The binder covers one face of a helix near the C-terminus of a four-helix bundle protein from Flavobacteriales, a strip of hydrophobic side chains bordered by lysines and a few acidic residues. None of the binders was made or assayed; all structures and binding effects are computed.

Target sequence: MEVNEPNFDKIYNLEDRLVRFAGECIFFVRKLDKTFELDYYKNQLIRSSGSVALNYGEAQGSITDKDFIFKVSLAVKELKESRNSLKVIDYINEGNLEERKWLLTEVEELIAIASKMINNKK

Starting binder, a three-helix miniprotein and the initial baseline: MKKFDSEEIAEIVLNAMDEDEDVFDEALDKAEDVLDKAGDDKDKYDEAIDVFDDMMDEYLASQ

Backbone model:
């Protein structure tokens, strides 16, 4: 009770983190300038980050391990696409810097966690 | 023949993710093409999984 150390299992519920990641991507892109070149990456980021949360949610309902591995692999691919969009936006120095740093760090952690979930099926 | 042992597929997928991301990405792209044509057809969903698994097996055989 008095110890405020995070419960790793509770804090790192992957589904909740993926939903938060998608939501934070929405908040981030809302603040970006409305330019022709940014619109492409804004749309890609929203699509990919939303797809991650959906694919992982479906993976939790998987009947077989192969179905699970496939859905989590799709989520990894979408996380990598989200990372790429964020890297481009970061390269051109657009959007809030602290938000970009958080998103880039979080997406790397989410990829690592998703990869570990596949590893647990070995 | 059971080429779809989940333990074997998991190992191959992880190797592709770490060593040959282009192969991993292409396998998922091909599987997603099947899904995009499927709508809610469950047989097409299973076919997409088979496409992914087959490409991962081909990757392993090429090592």
């Amino acid at each position: 009770m008095e110890v405020n150390e995070p419960n790793f299992d509770k804090i790192y519920n992957l589904e909740d983190r993926l939903v938060r990641f998608a939501g934070e991507c929405i908040f981030f892109v809302r603040k970006l300038d409305k330019t022709f070149e940014l619109d492409y990456y804004k749309n890609q980021l929203i699509r990919s980050s939303g797809s991650v949360a959906l694919n992982y949610g479906e993976a939790q309902g998987s009947i077989t391990d192969k179905d699970f591995i496939f859905k989590v692999s799709l989520a990894v691919k979408e996380l990598k696409e989200s990372r790429n969009s964020l890297k481009v936006i970061d390269y051109i120095n657009e959007g809030n810097l602290e938000e970009r740093k958080w998103l880039l760090t979080e997406v790397e952690e989410l990829i690592a966690i998703a990869s570990k979930m596949i590893n647990n099926k070995k | 023949m059971k080429k779809f042992d989940s333990e074997e597929i998991a190992e191959i997928v992880l190797n592709a993710m770490d060593e040959d991301e282009d192969v991993f990405d292409e396998a998922l792209d091909k599987a997603e093409d099947v899904l995009d044509k499927a709508g809610d057809d469950k047989d097409k969903y299973d076919e997409a999984i088979d496409v992914f698994d087959d490409m991962m097996d081909e990757y392993l055989a090429s090592q």

The first mutant has methionine in place of Ile9 and valine in place of Tyr45. Ile9, in helix 1, grazes target Ile69; Tyr45, in helix 3, hydrogen-bonds to target Asp67 and rests against Phe70 and Lys71. The mutant is predicted to bind more avidly and becomes the baseline. Met9 settles against target Ile69, Val45 keeps only marginal contacts, and binder Ala48 gains target Phe70. A smaller residue at 45 may let helix 3 approach more closely, although neither mutation is isolated.

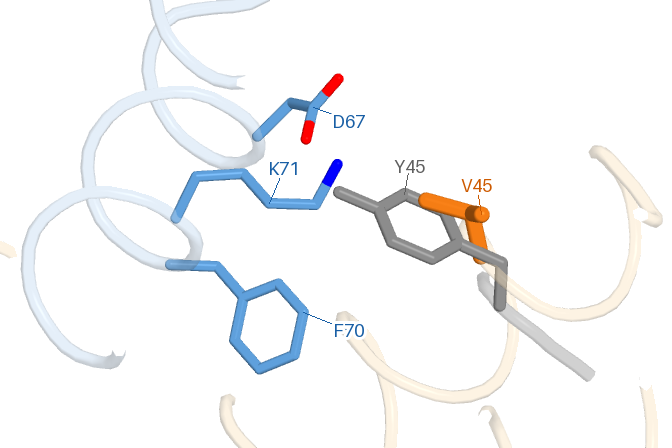
Valine in place of Tyr45, with the old side chain gray, the new one orange, and target Asp67, Phe70 and Lys71 blue. Dashes in these pictures mark polar contacts in a single prediction; a bond that most other predictions lack is treated as absent in the text.

Next come tyrosine in place of Val13, which brushes target Ile69, Ser73 and Ile118, and tryptophan in place of Asp25, which grazes target Lys77 from helix 2. The pair yields a far looser predicted binder. No reliable pose emerges; one or both rings may be too bulky.

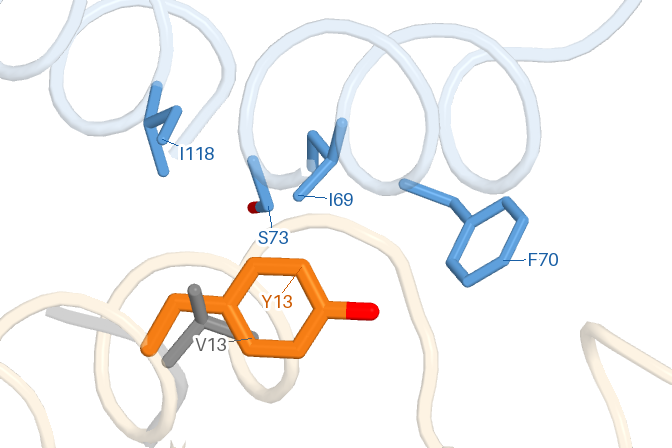
Tyrosine in place of Val13, with target Ile69, Ser73 and Ile118.

Another mutant has valine in place of both Ile12 and Ile49, and aspartate in place of Glu21. Ile12 has no lasting contact, Glu21 just reaches target Lys80, and Ile49 lies against target Asp67 and Phe70. As modelled, this binder may well bind far less avidly. Its pose is uncertain, so contacts offer no explanation.

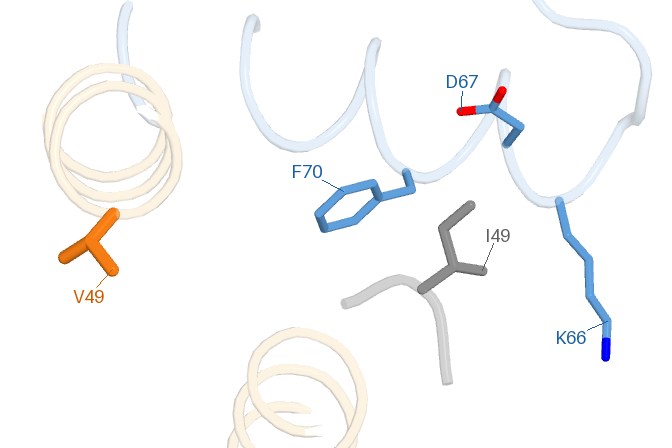
Valine in place of Ile49, overlaid on the baseline pose, with target Lys66, Asp67 and Phe70.

Valine in place of Ile49 returns with isoleucine in place of Leu14, glutamine in place of Glu32 and glutamate in place of Asp53. Leu14 touches target Ser115, Ile118 and Asn119; Glu32 touches target Leu74 and pairs with Lys77, close to Glu78; Asp53 pairs with target Lys66. Predicted binding appears enhanced, and all four mutations enter the baseline. Ile14 retains target Ile118 and Asn119, Val49 meets Lys66 and Phe70, and Glu53 adds packing to its salt bridge. Gln32 only skims Leu74, giving up a salt bridge but perhaps relieving repulsion from Glu78.

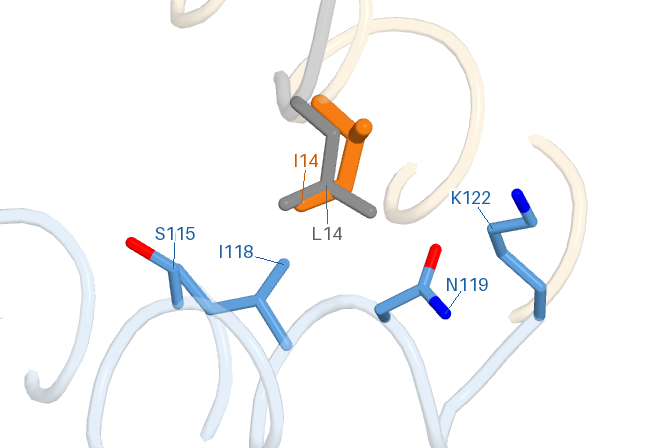
Isoleucine in place of Leu14, with target Ser115, Ile118 and Asn119.

The next mutant has phenylalanine in place of Glu7, tryptophan in place of Phe24, asparagine in place of Asp29 and serine in place of Ala48. On the target, Glu7 touches Lys122, Phe24 covers Ser73 and Val76, Asp29 pairs with Lys77, and Ala48 meets Phe70. It is predicted to underperform the baseline by a wide margin. The pose shifts: Trp24 moves to target Leu74 and Lys77, Phe7 and Asn29 disengage, and Ser48 grazes Asp67. The larger indole may not fit the original site.

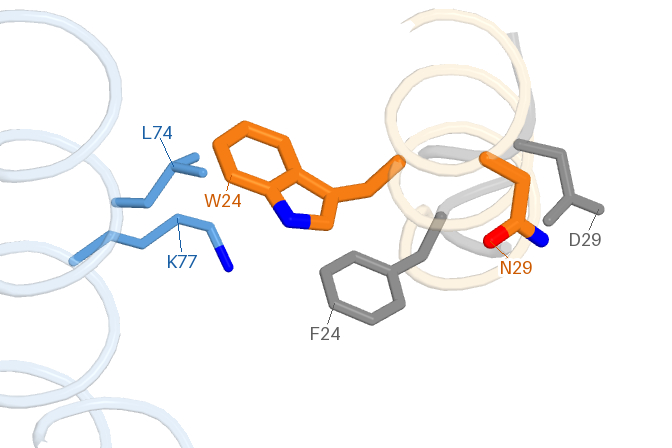
Tryptophan and asparagine in place of Phe24 and Asp29, with target Leu74 and Lys77 and the baseline overlaid on the new pose.

Tyrosine in place of Met17 accompanies tryptophan in place of Asp25; the old residues contact target Val76 and Lys77, respectively. This binder is expected to bind far less avidly than the baseline. In a shifted pose, Tyr17 lies on target Lys77 and Glu81, and Trp25 has no stable partner. Both Trp25 mutants fare poorly, but each also adds a tyrosine, so the cause is unresolved.

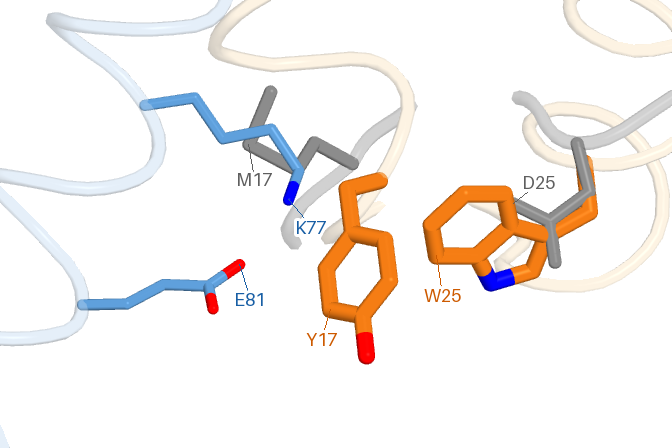
Tyrosine and tryptophan in place of Met17 and Asp25, with target Lys77 and Glu81 and the baseline overlaid on the new pose.

Glutamine then stands in place of both Asp5, a loop residue grazing target Lys66, and Asp29, which pairs with target Lys77 near Glu81. This yields a binder computed to be about equivalent to the baseline, which stays. Each glutamine only brushes its lysine. At 29, lost attraction and relieved repulsion may cancel.

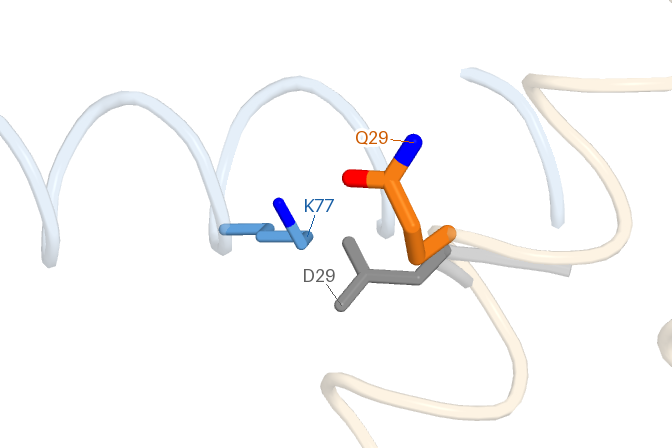
Glutamine in place of Asp29, with target Lys77.

Leucine in place of Ile14, which contacts target Ile118 and Asn119, comes with methionine in place of Lys42, a loop residue skimming target Ile63. The modelled binder may well bind much as before, and the baseline stands. Leu14 adds target Lys122 and Met42 stays peripheral, suggesting that either aliphatic isomer suits position 14.

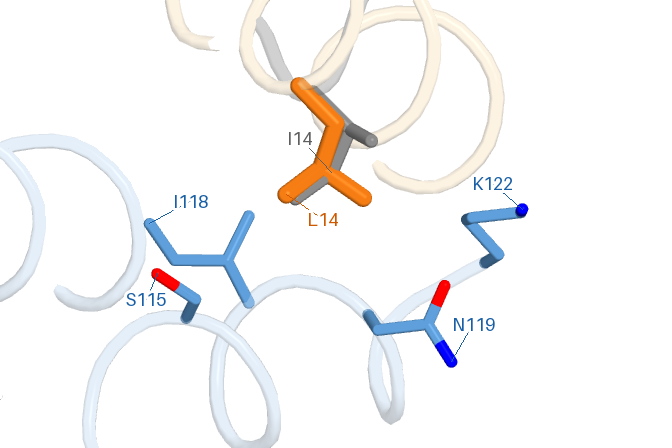
Leucine in place of Ile14, with target Ile118, Asn119 and Lys122.

Valine in place of Met9 and aspartate in place of Glu11 alter residues resting on target Lys66 and Lys122, respectively. Predicted binding appears greatly diminished. Val9 touches target Lys66 and Ile69 and Asp11 gains a salt bridge to Lys122, while binder Phe24 loses target Val76. These contacts do not readily explain so large a decline.

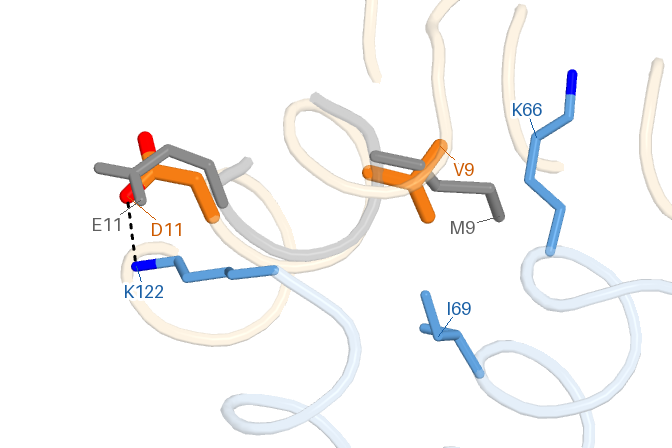
Valine and aspartate in place of Met9 and Glu11, with target Lys66, Ile69 and Lys122.

Another mutant has glutamine in place of Ala10, isoleucine in place of Leu28 and tyrosine in place of Val49. On the target, Ala10 abuts Lys121 and Lys122; Leu28 spans Phe70, Ser73, Leu74 and Lys77; and Val49 meets Lys66 and Phe70. The mutant falls far below the baseline in predicted binding. It has no dependable pose; crowding at the small Ala10 site is one possible cause.

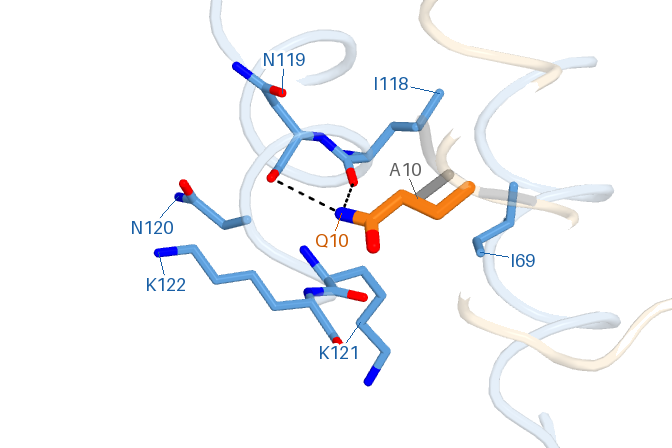
Glutamine in place of Ala10, with target Ile118, Lys121 and Lys122.

Aspartate in place of Glu11, beside target Lys122, recurs with methionine in place of Ala16 and glutamate in place of Asp54, two residues without lasting target contacts. This mutant is predicted to outbind the baseline and replaces it. Asp11 again forms its salt bridge, while Met16 and Glu54 stay off the interface. Binder Met9, Met17 and Glu21 gain packing against target Ile69, Ser115 and Lys80, respectively. The shorter acid may align better with the lysine, and the earlier decline with Asp11 probably involves Val9.

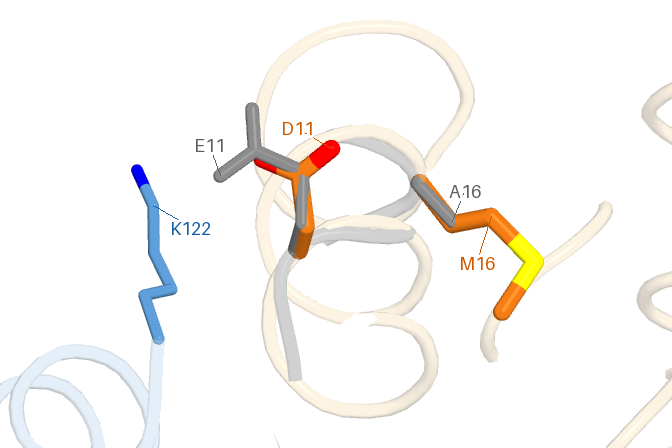
Aspartate and methionine in place of Glu11 and Ala16, with target Lys122.

Methionine in place of Ser6 and phenylalanine in place of Glu7 change the start of helix 1, which touches target Asp65 and Lys122. The mutant is expected to bind less avidly than the baseline. Both contacts persist, so these charged partners may simply favor polar neighbors.

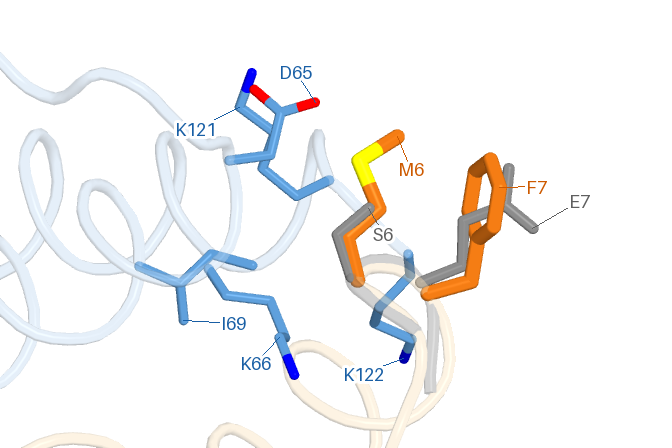
Methionine and phenylalanine in place of Ser6 and Glu7, with target Asp65 and Lys122.

The next mutant has alanine in place of Asp11, arginine in place of Met17, and methionine in place of both Glu21 and Phe24. The acids pair with target Lys122 and Lys80, Met17 touches Ser115, and Phe24 covers Ser73 and Val76. Together the mutations yield a much looser predicted binder. The pose shifts, Ala11 and Arg17 disengage, and both new methionines land on target Lys77. Losing salt bridges and the aromatic ring together plausibly unseats the binder.

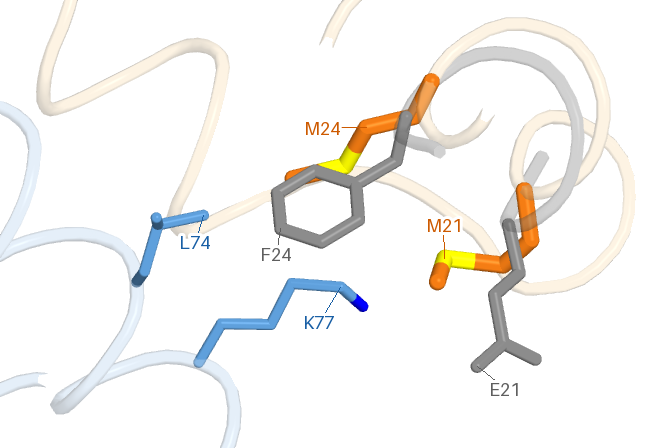
Methionine in place of Phe24 and Glu21, with target Leu74 and Lys77 and the baseline overlaid on the new pose.

Leucine in place of Met17, which touches target Ser115, is combined with alanine in place of Lys44, which lies off the interface. By prediction the binder may well bind more avidly, and it becomes the baseline. Leu17 rests on target Val76, plausibly a better hydrophobic match. Ala44 makes no lasting contact, but removing positive charge could also help against this lysine-rich surface.

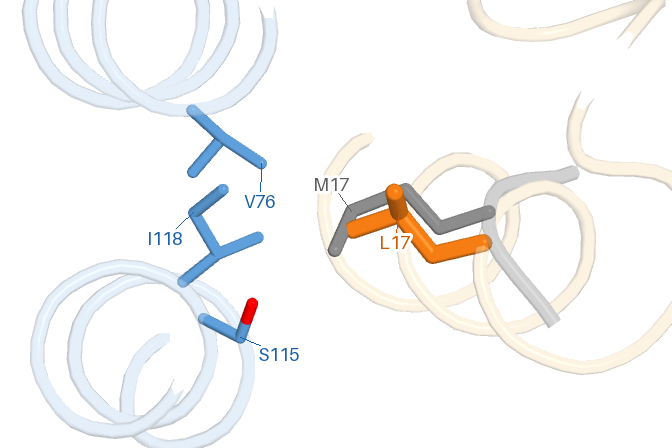
Leucine in place of Met17, with target Val76, Ser115 and Ile118.

Glutamine in place of Ile14, histidine in place of Gln32 and tyrosine in place of Val49 follow. Ile14 contacts target Ile118 and Asn119, Gln32 skims Leu74, and Val49 meets Phe70. Computed binding appears diminished. Gln14 trades target Ile118 for Lys122, His32 hydrogen-bonds to Glu78, and Tyr49 touches Lys66 and Phe70. Binder Leu17 leaves target Val76, and Leu28 and Leu35 leave Phe70, so lost hydrophobic packing probably outweighs the new bond.

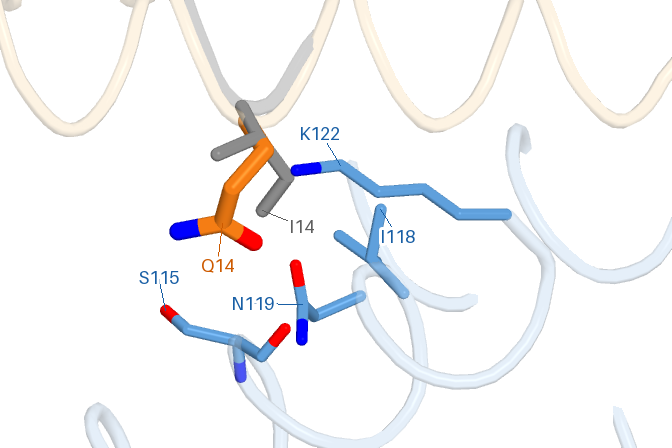
Glutamine in place of Ile14, with target Ile118, Asn119 and Lys122.

Tyrosine in place of Phe4 accompanies isoleucine in place of Phe24. The Phe4 backbone hydrogen-bonds to target Lys66, and Phe24 now spans target Ser73, Val76, Lys77 and Lys80. The mutant is predicted to underperform the baseline. Tyr4 keeps the backbone bond, but Ile24 disengages and Leu17 loses target Val76, suggesting that isoleucine lacks the ring's reach.

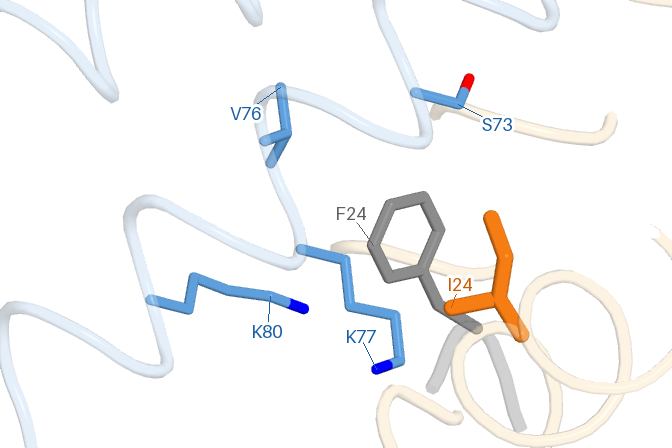
Isoleucine in place of Phe24, with target Ser73, Val76, Lys77 and Lys80.

Another mutant has valine in place of Leu28, methionine in place of Phe52 and aspartate in place of Glu53. Leu28 and Phe52 both touch target Phe70, and Glu53 pairs with Lys66. It is expected to bind about as avidly as the baseline, which is retained. Val28 loses target Phe70 but keeps Ser73, Leu74 and Lys77, while Met52 and Asp53 preserve the old contacts. Binder Met9 now reaches Phe70, perhaps compensating.

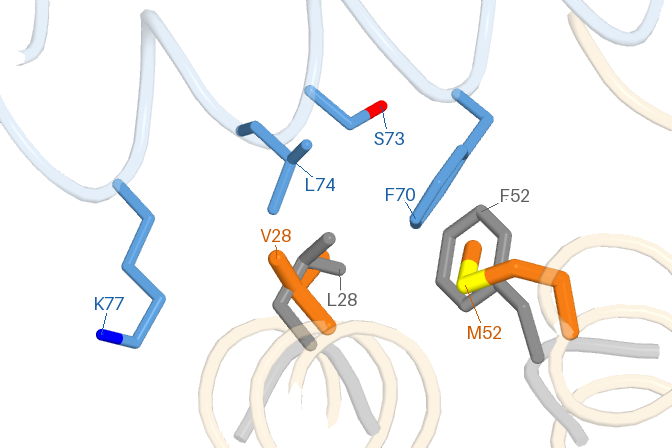
Valine and methionine in place of Leu28 and Phe52, with target Phe70, Ser73, Leu74 and Lys77.

Tyrosine then stands in place of Ser6, Ala10 and Ala31. On the target, Ser6 touches Asp65; Ala10 abuts Ile118, Lys121 and Lys122; and Ala31 meets Phe70. Predicted binding appears sharply diminished. The binder adopts a different pose, with Tyr6 on target Phe70 and Ser73, Tyr10 hydrogen-bonded to Ser73, and Tyr31 to Asp67 and Lys71. The original arrangement probably lacks room for these rings.

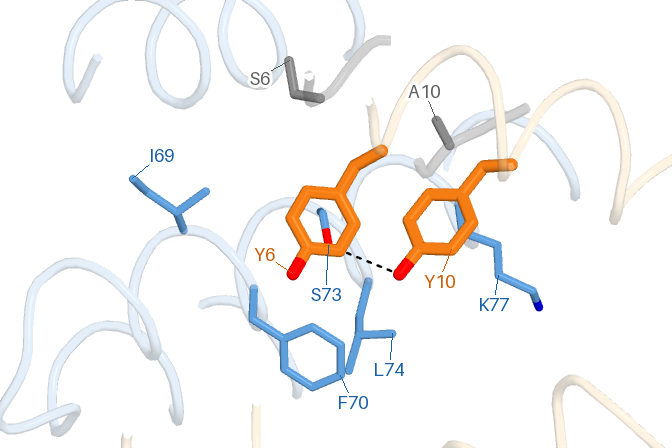
Tyrosine in place of Ala10 and Ser6, with target Phe70, Ser73, Leu74 and Lys77 and the baseline overlaid on the new pose.

The best design overall is the baseline reached with Leu17 and Ala44, which also carries Met9, Asp11, Ile14, Met16, Gln32, Val45, Val49, Glu53 and Glu54. It has a confidently modelled interface and is predicted to bind far better than the starting binder.

Its sequence: MKKFDSEEMADIVINMLDEDEDVFDEALDKAQDVLDKAGDDKDAVDEAVDVFEEMMDEYLASQ

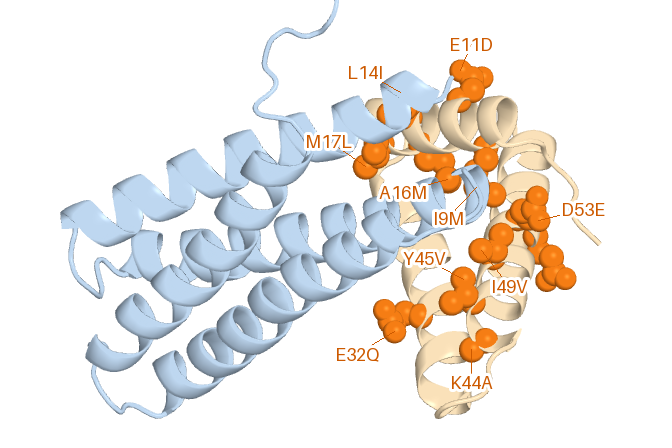
The final complex, with the target pale blue, the binder pale orange and side chains that differ from the start as orange spheres.

The predictions favor a hydrophobic center built from binder Leu28, Ala31, Leu35, Ala48, Val49 and Phe52 around target Phe70, with some latitude at 28 and 52. They also favor phenylalanine at 24 and leucine at 17 over target Val76, methionine at 9 against Ile69, and leucine or isoleucine at 14 against Ile118. At the rim, acids at binder positions 11, 21, 25 and 53 complement target Lys122, Lys80 and Lys66, whereas neutral amides suffice at 29 and 32, near the target's glutamates. Although no mutation is tested alone, the predictions argue against bulky residues at binder positions 6, 10, 13 and 31, aromatics at 7, 17, 25 and 49, and any of the tried replacements for Phe24.